# Substitutions in a nanobody against bacterial thioredoxin

The surface this nanobody covers lies around the active site of bacterial thioredoxin, a small protein that reduces disulfide bonds. It runs from the tryptophan beside the catalytic cysteines, across a loop bearing methionine and isoleucine, to an aspartate and a short helix.

Target sequence: MSEIQLTDQNFQAEVLDEKTKPVLVDFWAAWCGPCQVQGPIIEQVAKEIGVKAKVGKLDVDANPQTAMAHGVMSIPTLVIYKNGKPVWRVSGLQQKEAILKELEANLN

Starting nanobody: EVQLVESGGGVVQPGGSLRLSCAASGFTSSAPAMYWYRQAAGIERELIASIMIRGSTGMVDSVKGRFTISRDNSENTMYLQMNSLRAEDTGLYYCARPNLDYPWIGPENSYWGQGTLVTVSS

The two are predicted to dock like this:
Amino acid sequence: MSEIQLTDQNFQAEVLDEKTKPVLVDFWAAWCGPCQVQGPIIEQVAKEIGVKAKVGKLDVDANPQTAMAHGVMSIPTLVIYKNGKPVWRVSGLQQKEAILKELEANLN
Amino acid sequence: EVQLVESGGGVVQPGGSLRLSCAASGFTSSAPAMYWYRQAAGIERELIASIMIRGSTGMVDSVKGRFTISRDNSENTMYLQMNSLRAEDTGLYYCARPNLDYPWIGPENSYWGQGTLVTVSS
């Protein structure tokens, strides 16, 4: 599954209104070096999880209002949303296996 | 050598206005993002506003419509215009910018100013 480009305008519909499967969100910025390392890993997660979850990225430089509203003070930050609520949140680089484990724990 | 200095704090009546400044010096480039935090007595420091180098801004709901954040990249200065001030806005106001030398970027490894005190009292 391709990653969704999340914005201040679509975050509600793509993330908070998604009630049937978990949504992984990667909060990042282009000026953030560690975020650039995280990006390819998120792409691999998206391919491996397939249609079982949504995977999106939110550029905090372009979309600071959503980042602020969700308490994102560090980047990279990964959040898994389920039924419109955060169920897992971590800052700093995460490996594919850890992310997949958390997504799979939230598939039901 | 690098330094952030806040100014513009003071004592004001409820409903009044203040304009805070954060001047940066010693940095070799403009910050990709800058932030305002505030800290009331006995409470953890809270993020209240952000501004990106290209001008995108974010604010917490409690200050939306009352505060405006801006920056002047040519002067390496960020501002916070605070209108319709309330007693709960009392606190130390800090500016921060990211330190890009760390493996993740967040408040614990950012550059900080010393804070400027805002007191809203009748």
């Amino acid at each position: 599954m391709s990653e969704i480009q999340l914005t201040d305008q679509n975050f509600q519909a793509e993330v908070l209104d998604e009630k049937t499967k978990p949504v992984l969100v990667d909060f990042w910025a282009a000026w953030c070096g560690p975020c650039q390392v995280q990006g390819p890993i998120i792409e691999q997660v998206a391919k491996e999880i397939g249609v079982k979850a949504k995977v999106g990225k939110l550029d905090v430089d372009a979309n600071p209002q959503t980042a602020m509203a969700h308490g994102v003070m560090s980047i990279p930050t990964l959040v898994i949303y389920k039924n419109g609520k955060p169920v897992w949140r971590v800052s700093g680089l995460q490996q594919k296996e850890a992310i997949l484990k958390e997504l799979e724990a939230n598939l039901n | 050598e690098v330094q952030l200095v806040e100014s513009g704090g003071g004592v004001v009546q409820p409903g009044g206005s203040l304009r805070l400044s954060c001047a940066a010096s010693g940095f070799t480039s403009s910050a990709p993002a800058m932030y305002w935090y505030r800290q009331a007595a006995g409470i953890e420091r809270e993020l209240i506003a952000s501004i990106m180098i290209r001008g995108s801004t974010g604010m917490v709901d409690s200050v939306k419509g009352r505060f405006t954040i801006s920056r002047d990249n040519s002067e390496n200065t960020m501002y916070l215009q605070m209108n319709s001030l309330r007693a709960e806005d009392t606190g130390l106001y800090y500016c921060a910018r990211p330190n890009l030398d760390y493996p993740w970027i967040g408040p614990e490894n950012s550059y900080w100013g010393q804070g400027t005190l805002v007191t809203v009292s009748s």

Numbering is sequential along each chain and follows no antibody scheme. The structures and binding effects below may be plausible, but all are computed rather than measured. Each variant is built on, and compared with, the best design so far, which I call the current lead.

## Gly106 to Arg

In the computational screen, Gly106 to Arg is predicted to weaken binding sharply. This CDR3 glycine only grazes target Met73 and Ser74, and with arginine there is no reliable pose. The loop may need glycine's flexibility or lack room for a long side chain.

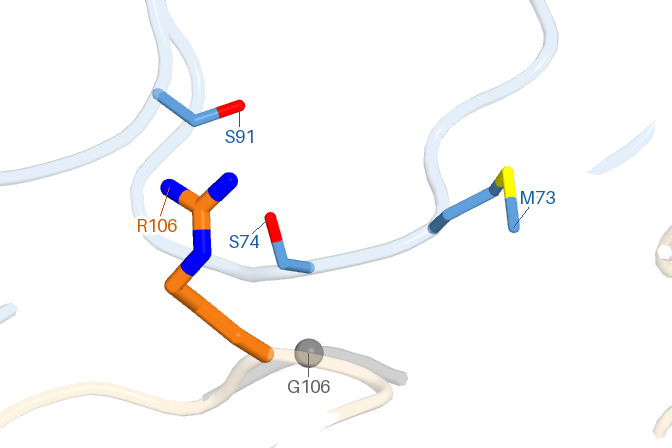
Gly106 to Arg, with the old residue in gray, the new one in orange, and target Met73, Ser74 and Ser91 in blue. Only one of the repeated predictions is pictured each time, with dashes for its possible hydrogen bonds; the text goes by what most predictions agree on, which may be fewer bonds.

## Pro107 to Leu

If Pro107 becomes Leu, the current lead is expected to remain much the better binder. The proline rests against target Met73, while the leucine variant cannot be placed with confidence. Leucine is hydrophobic too, so the ring's shape or backbone restraint probably matters.

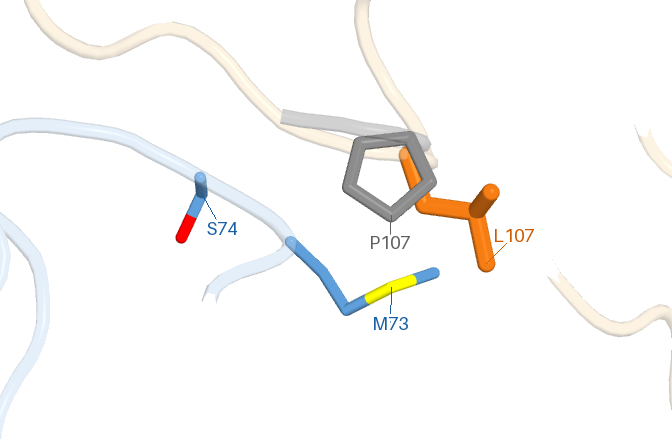
Pro107 to Leu beside target Met73 and Ser74.

## Met52 to Thr

When you change Met52 to Thr, predicted affinity falls. This CDR2 methionine lies against target Asp61 and Pro64. A short, branched threonine may fit there less well, though the variant's pose is too uncertain to show it.

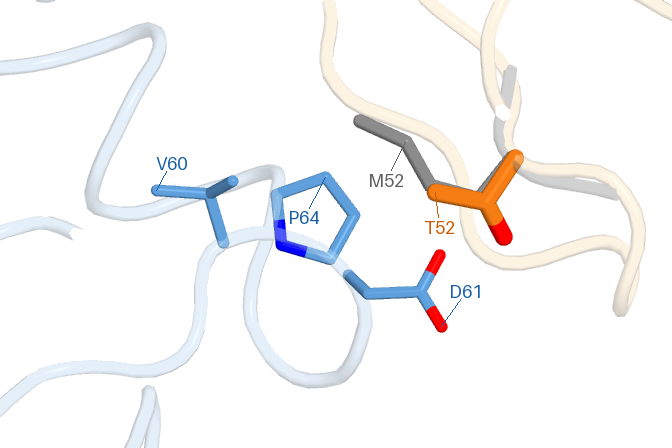
Met52 to Thr, overlaid on the earlier design's pose, with target Val60, Asp61 and Pro64.

## Met52 to Ser and Ser56 to Lys

Met52 to Ser plus Ser56 to Lys in CDR2 leaves modelled binding about as it is. Ser52 keeps target Asp61 but loses Pro64, while Lys56 retains its position's Pro64 contact and adds target Ala62. Binder Ala33 also comes off target Trp31. The lysine's reach might offset the smaller residue at 52, but neither substitution is tested alone. The starting design stays the lead.

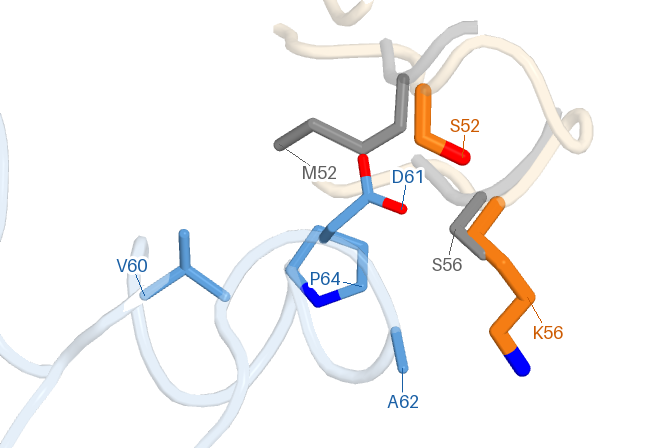
Met52 to Ser and Ser56 to Lys with target Val60, Asp61, Ala62 and Pro64.

## Gly58 to Ala

The screen predicts that Gly58 to Ala strengthens binding. Glycine hardly reaches Pro64, Gln65 and Met68 on the target helix, whereas alanine packs against all three. Its methyl group appears to fill a small gap beneath CDR2. Ala58 is carried forward.

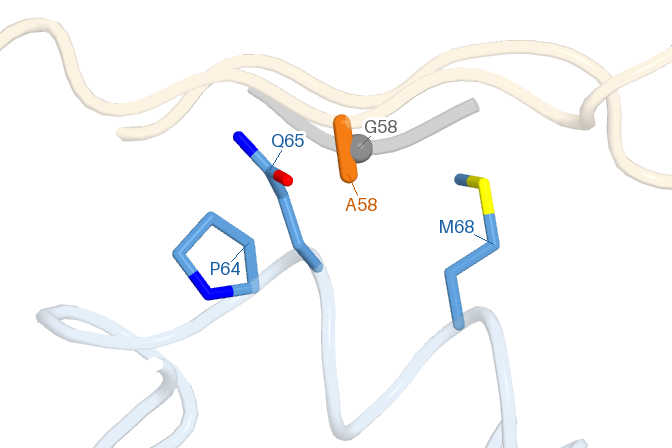
Gly58 to Ala facing target Pro64, Gln65 and Met68.

## Pro98 to Asp

If Pro98 to Asp goes ahead, the current lead stays far ahead in predicted binding. This CDR3 proline sits against target Trp31, and aspartate leaves no dependable pose. Proline stacks well on aromatic rings, while a carboxylate would likely be costly to bury there.

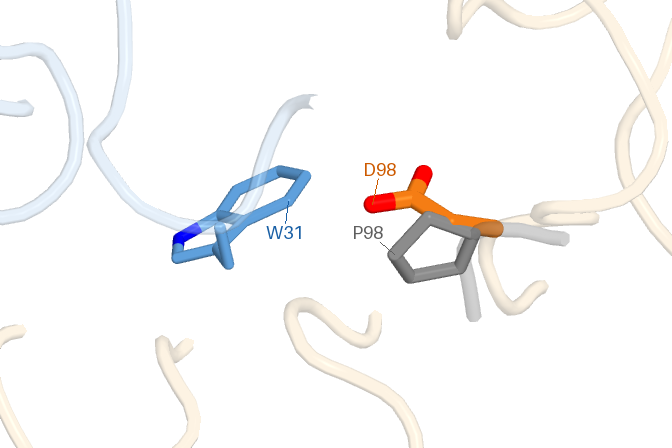
Pro98 to Asp beside target Trp31.

## Pro103 to Phe

When you swap Pro103 for Phe, computed affinity roughly holds. Both residues just brush target Pro34, so the larger ring seems to find nothing more to cover. The lead keeps proline.

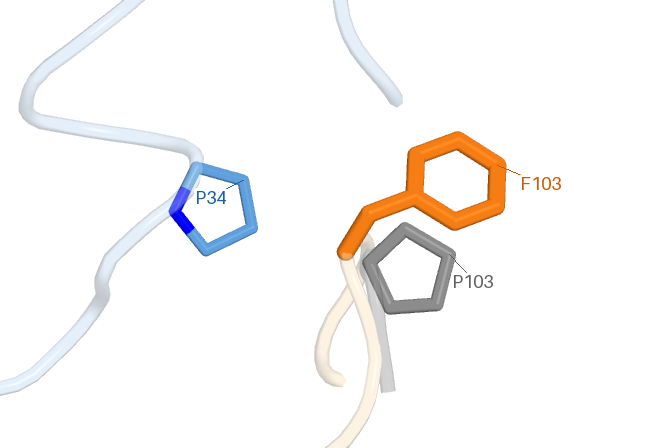
Pro103 to Phe near target Pro34.

## Pro98 to Ile

Pro98 to Ile in CDR3 greatly weakens modelled binding. Isoleucine still meets target Trp31, so the contacts alone do not explain the drop. Proline may hold the loop in a shape that another nonpolar residue cannot.

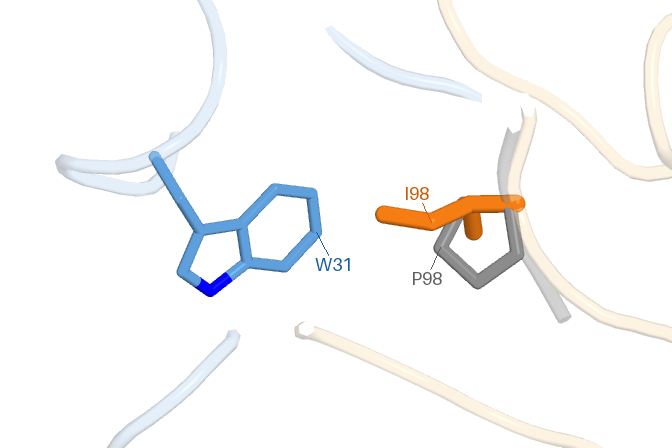
Pro98 to Ile beside target Trp31.

## Pro98 to Tyr

In the screen, Pro98 to Tyr is predicted to weaken binding severely. Tyrosine keeps the contact with target Trp31 and even adds a hydrogen bond to the backbone of target Met73. With charged, aliphatic and aromatic replacements all faring badly, proline's compact, restrained geometry is the likeliest requirement.

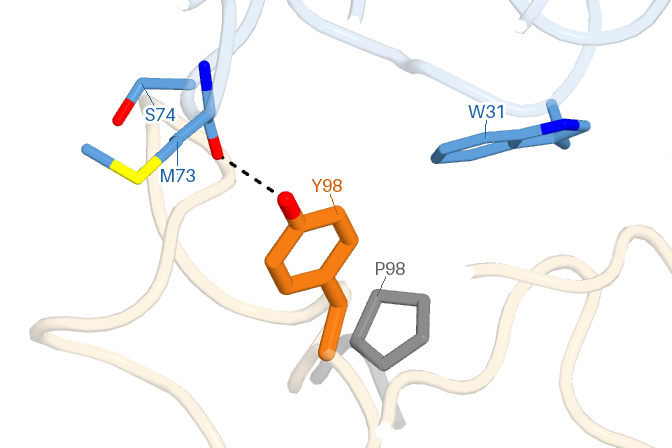
Pro98 to Tyr with target Trp31, Met73 and Ser74.

## Trp104 to Tyr

If Trp104 becomes Tyr, the variant is expected to roughly match the current lead. Tryptophan skims target Pro34, Ile75, Pro76 and Gly92, while tyrosine settles against target Ser74 and Gly92. The closer contact brings no clear predicted gain, and the substitution is not kept.

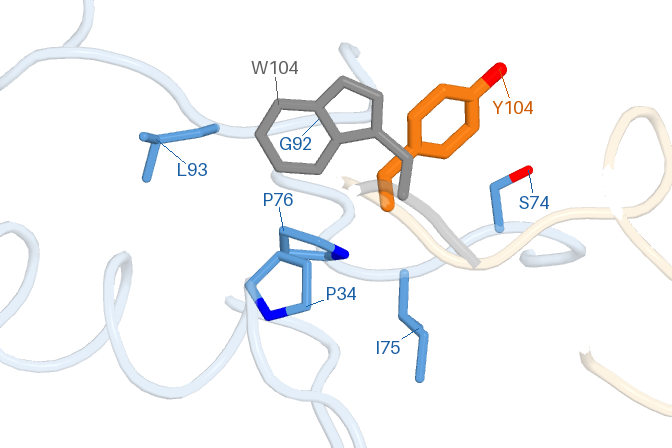
Trp104 to Tyr among target Pro34, Ser74, Ile75, Pro76 and Gly92.

## Ala58 to Tyr

When you put Tyr in place of Ala58, predicted affinity falls steeply. Alanine's fit against target Pro64, Gln65 and Met68 gives way to an uncertain pose. A gap that suits a methyl group is probably too small for a phenol ring.

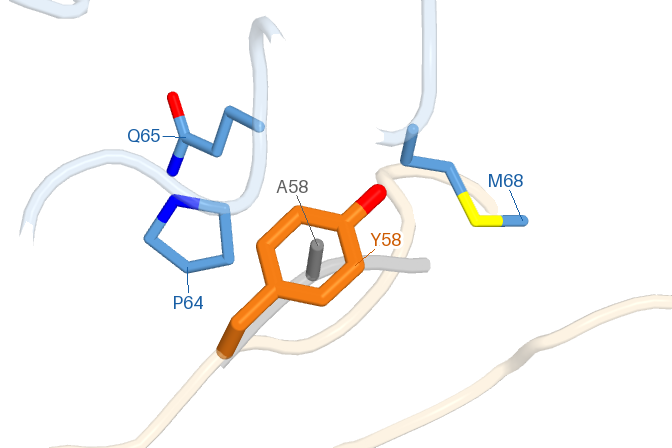
Ala58 to Tyr facing target Pro64, Gln65 and Met68.

## Thr57 to Ile

Thr57 to Ile in CDR2 leaves computed binding essentially unchanged. Either side chain makes only glancing contact with target Pro64 and Gln65, so the added hydrophobic surface seems to go unused. Threonine stays.

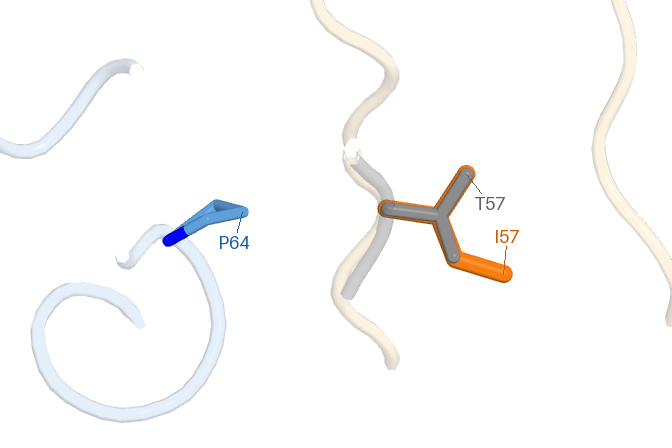
Thr57 to Ile near target Pro64.

## Trp104 to Pro

The screen predicts weaker binding for Trp104 to Pro. Of tryptophan's light contacts, proline retains only target Ile75 and Gly92, although neighboring binder Pro103 now presses on target Pro34. Consecutive prolines may restrict CDR3 unfavorably.

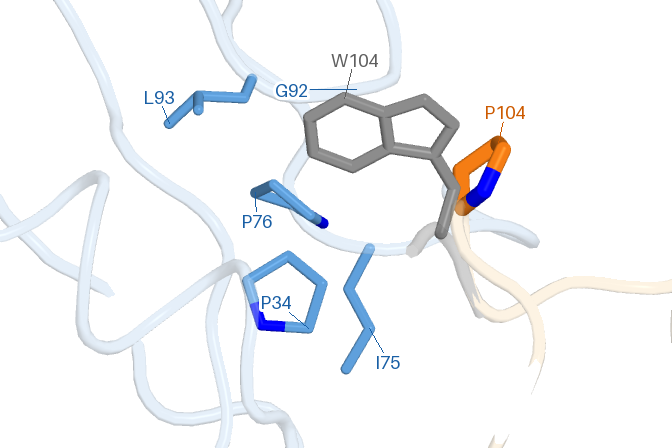
Trp104 to Pro among target Pro34, Ile75, Pro76 and Gly92.

## Pro32 to Arg and Ser56 to Asp

If Pro32 to Arg and Ser56 to Asp go in together, the current lead is predicted to bind far better than the variant. In the lead, Pro32 in CDR1 contacts target Trp31 and Ser56 contacts target Pro64; the variant has no convincing pose. Arginine could crowd the tryptophan, or aspartate could be repelled by target Asp61, but their effects cannot be separated.

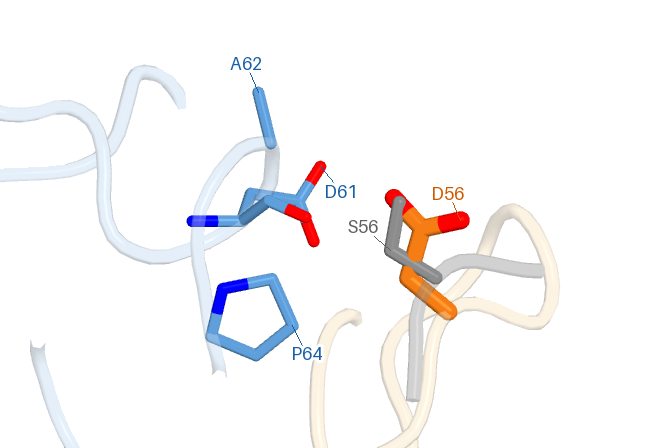
Ser56 to Asp with target Asp61, Ala62 and Pro64.

## Leu100 to Phe

When you change Leu100 to Phe, modelled affinity drops a long way. Leucine is another CDR3 residue nestled against target Trp31, and with phenylalanine the binder's placement becomes unreliable. The space may not accept a larger, flat ring.

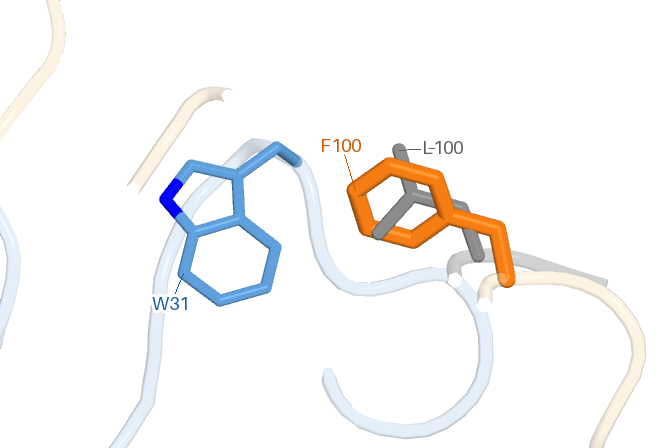
Leu100 to Phe beside target Trp31.

## Met59 to Tyr and Trp104 to Leu

Met59 to Tyr with Trp104 to Leu strengthens predicted binding. Position 59 only grazes target Met68 before and after. Leu104, however, replaces tryptophan's loose contacts with packing against target Ser74, Ile75 and Ser91. That suggests the smaller aliphatic side chain seats better, though the gain can only be assigned to the pair. Both are carried forward.

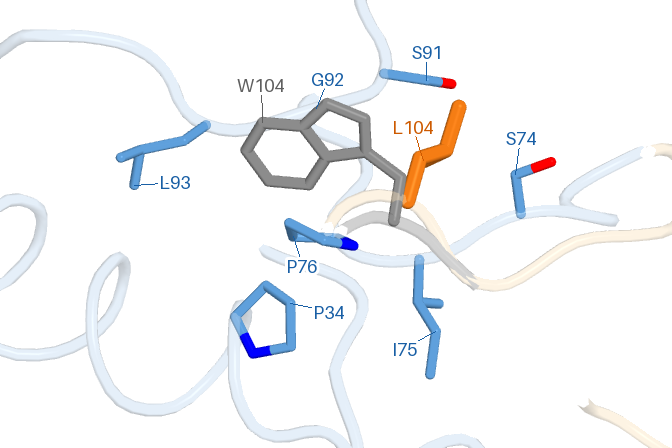
Trp104 to Leu among target Pro34, Ser74, Ile75, Pro76, Ser91 and Gly92.

## Ser56 to His

In the screen, Ser56 to His is predicted to strengthen binding. Histidine keeps serine's contact with target Pro64 and extends to target Ala62, plausibly because its ring covers more surface. Elsewhere, binder framework residue Tyr37 gains contact with target Met73, which may contribute. His56 joins the lead.

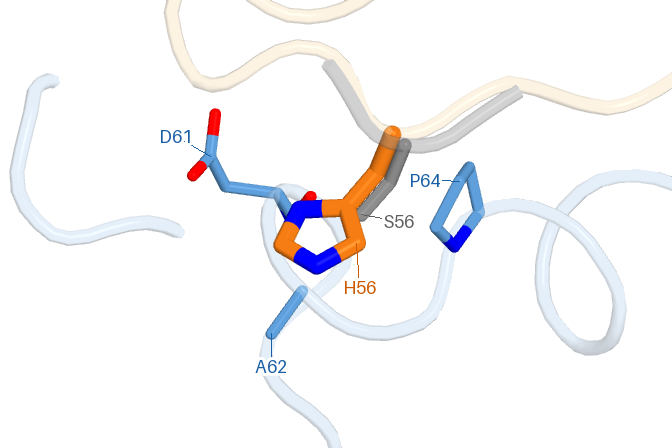
Ser56 to His with target Asp61, Ala62 and Pro64.

## Tyr35 to Trp and Ile53 to Ala

If Tyr35 to Trp and Ile53 to Ala go ahead, the current lead is about matched in computed binding. Position 35 loses its faint contact with target Trp31, and position 53 stays at the fringe of target Asp61. Binder Ile105 picks up target Trp31 while binder Tyr37 loses target Met73, perhaps an even trade. Neither substitution is kept.

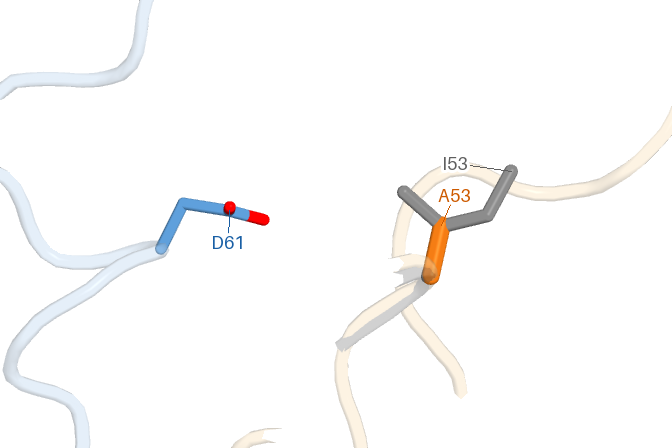
Ile53 to Ala near target Asp61.

## Met52 to Gln and Ile105 to Asn

When you combine Met52 to Gln with Ile105 to Asn, predicted affinity plunges, and no trustworthy pose remains. In the lead, Met52 covers target Asp61 and Pro64, while Ile105 touches target Cys32 and forms a backbone-to-backbone hydrogen bond with target Ile75. Polar amides probably serve these packing roles poorly, but either or both could be responsible.

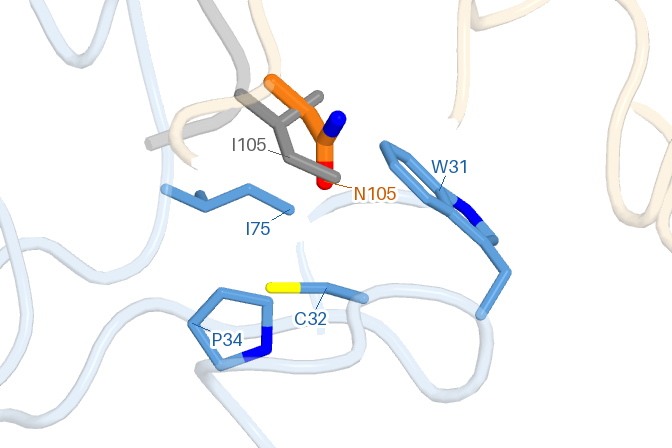
Ile105 to Asn with target Trp31, Cys32, Pro34 and Ile75.

## The resulting design

The best design carries Ser56 to His, Gly58 to Ala, Met59 to Tyr and Trp104 to Leu. It is predicted to bind far better than the start, with a confidently modelled interface.

Final nanobody: EVQLVESGGGVVQPGGSLRLSCAASGFTSSAPAMYWYRQAAGIERELIASIMIRGHTAYVDSVKGRFTISRDNSENTMYLQMNSLRAEDTGLYYCARPNLDYPLIGPENSYWGQGTLVTVSS

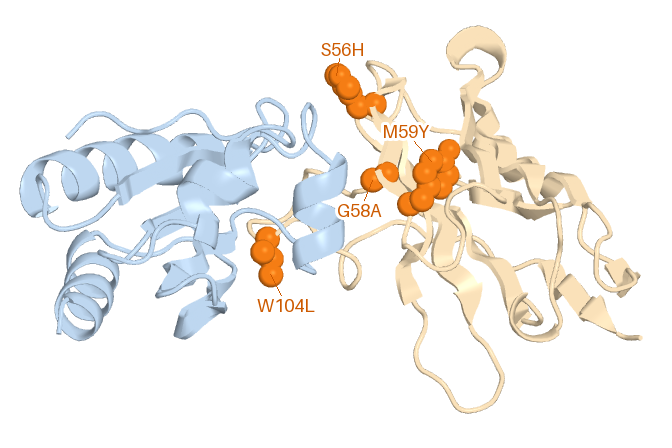
The whole final complex, with the target pale blue, the binder pale orange, and side chains that differ from the start as orange spheres.

## What this target wants from a binder

Around target Trp31, the predictions favor compact nonpolar residues: binder Pro32, Ala33 and Leu100, along with Pro98, which may chiefly shape CDR3. Target Met68 and Met73 draw hydrophobic packing from binder Tyr37, Leu47, Val60 and Pro107. Binder Ile105 covers target Cys32 and pairs its backbone with target Ile75. Beside it, glycine is favored at 106, and leucine at 104, at least alongside Tyr59.

At the target helix, the models prefer a methyl-sized side chain at binder position 58 and histidine at 56. Binder Met52 spans target Asp61 and Pro64, and binder Arg54 forms a salt bridge with that aspartate.

The predictions argue against replacing binder Pro98 or Pro107, putting bulky residues at 58, 100 or 106, or introducing proline at 104. Charges at 32 and 56 (Arg and Asp) and amides at 52 and 105 are disfavored as pairs. Extra hydrophobic surface at the peripheral positions 57 and 103 brings no predicted benefit.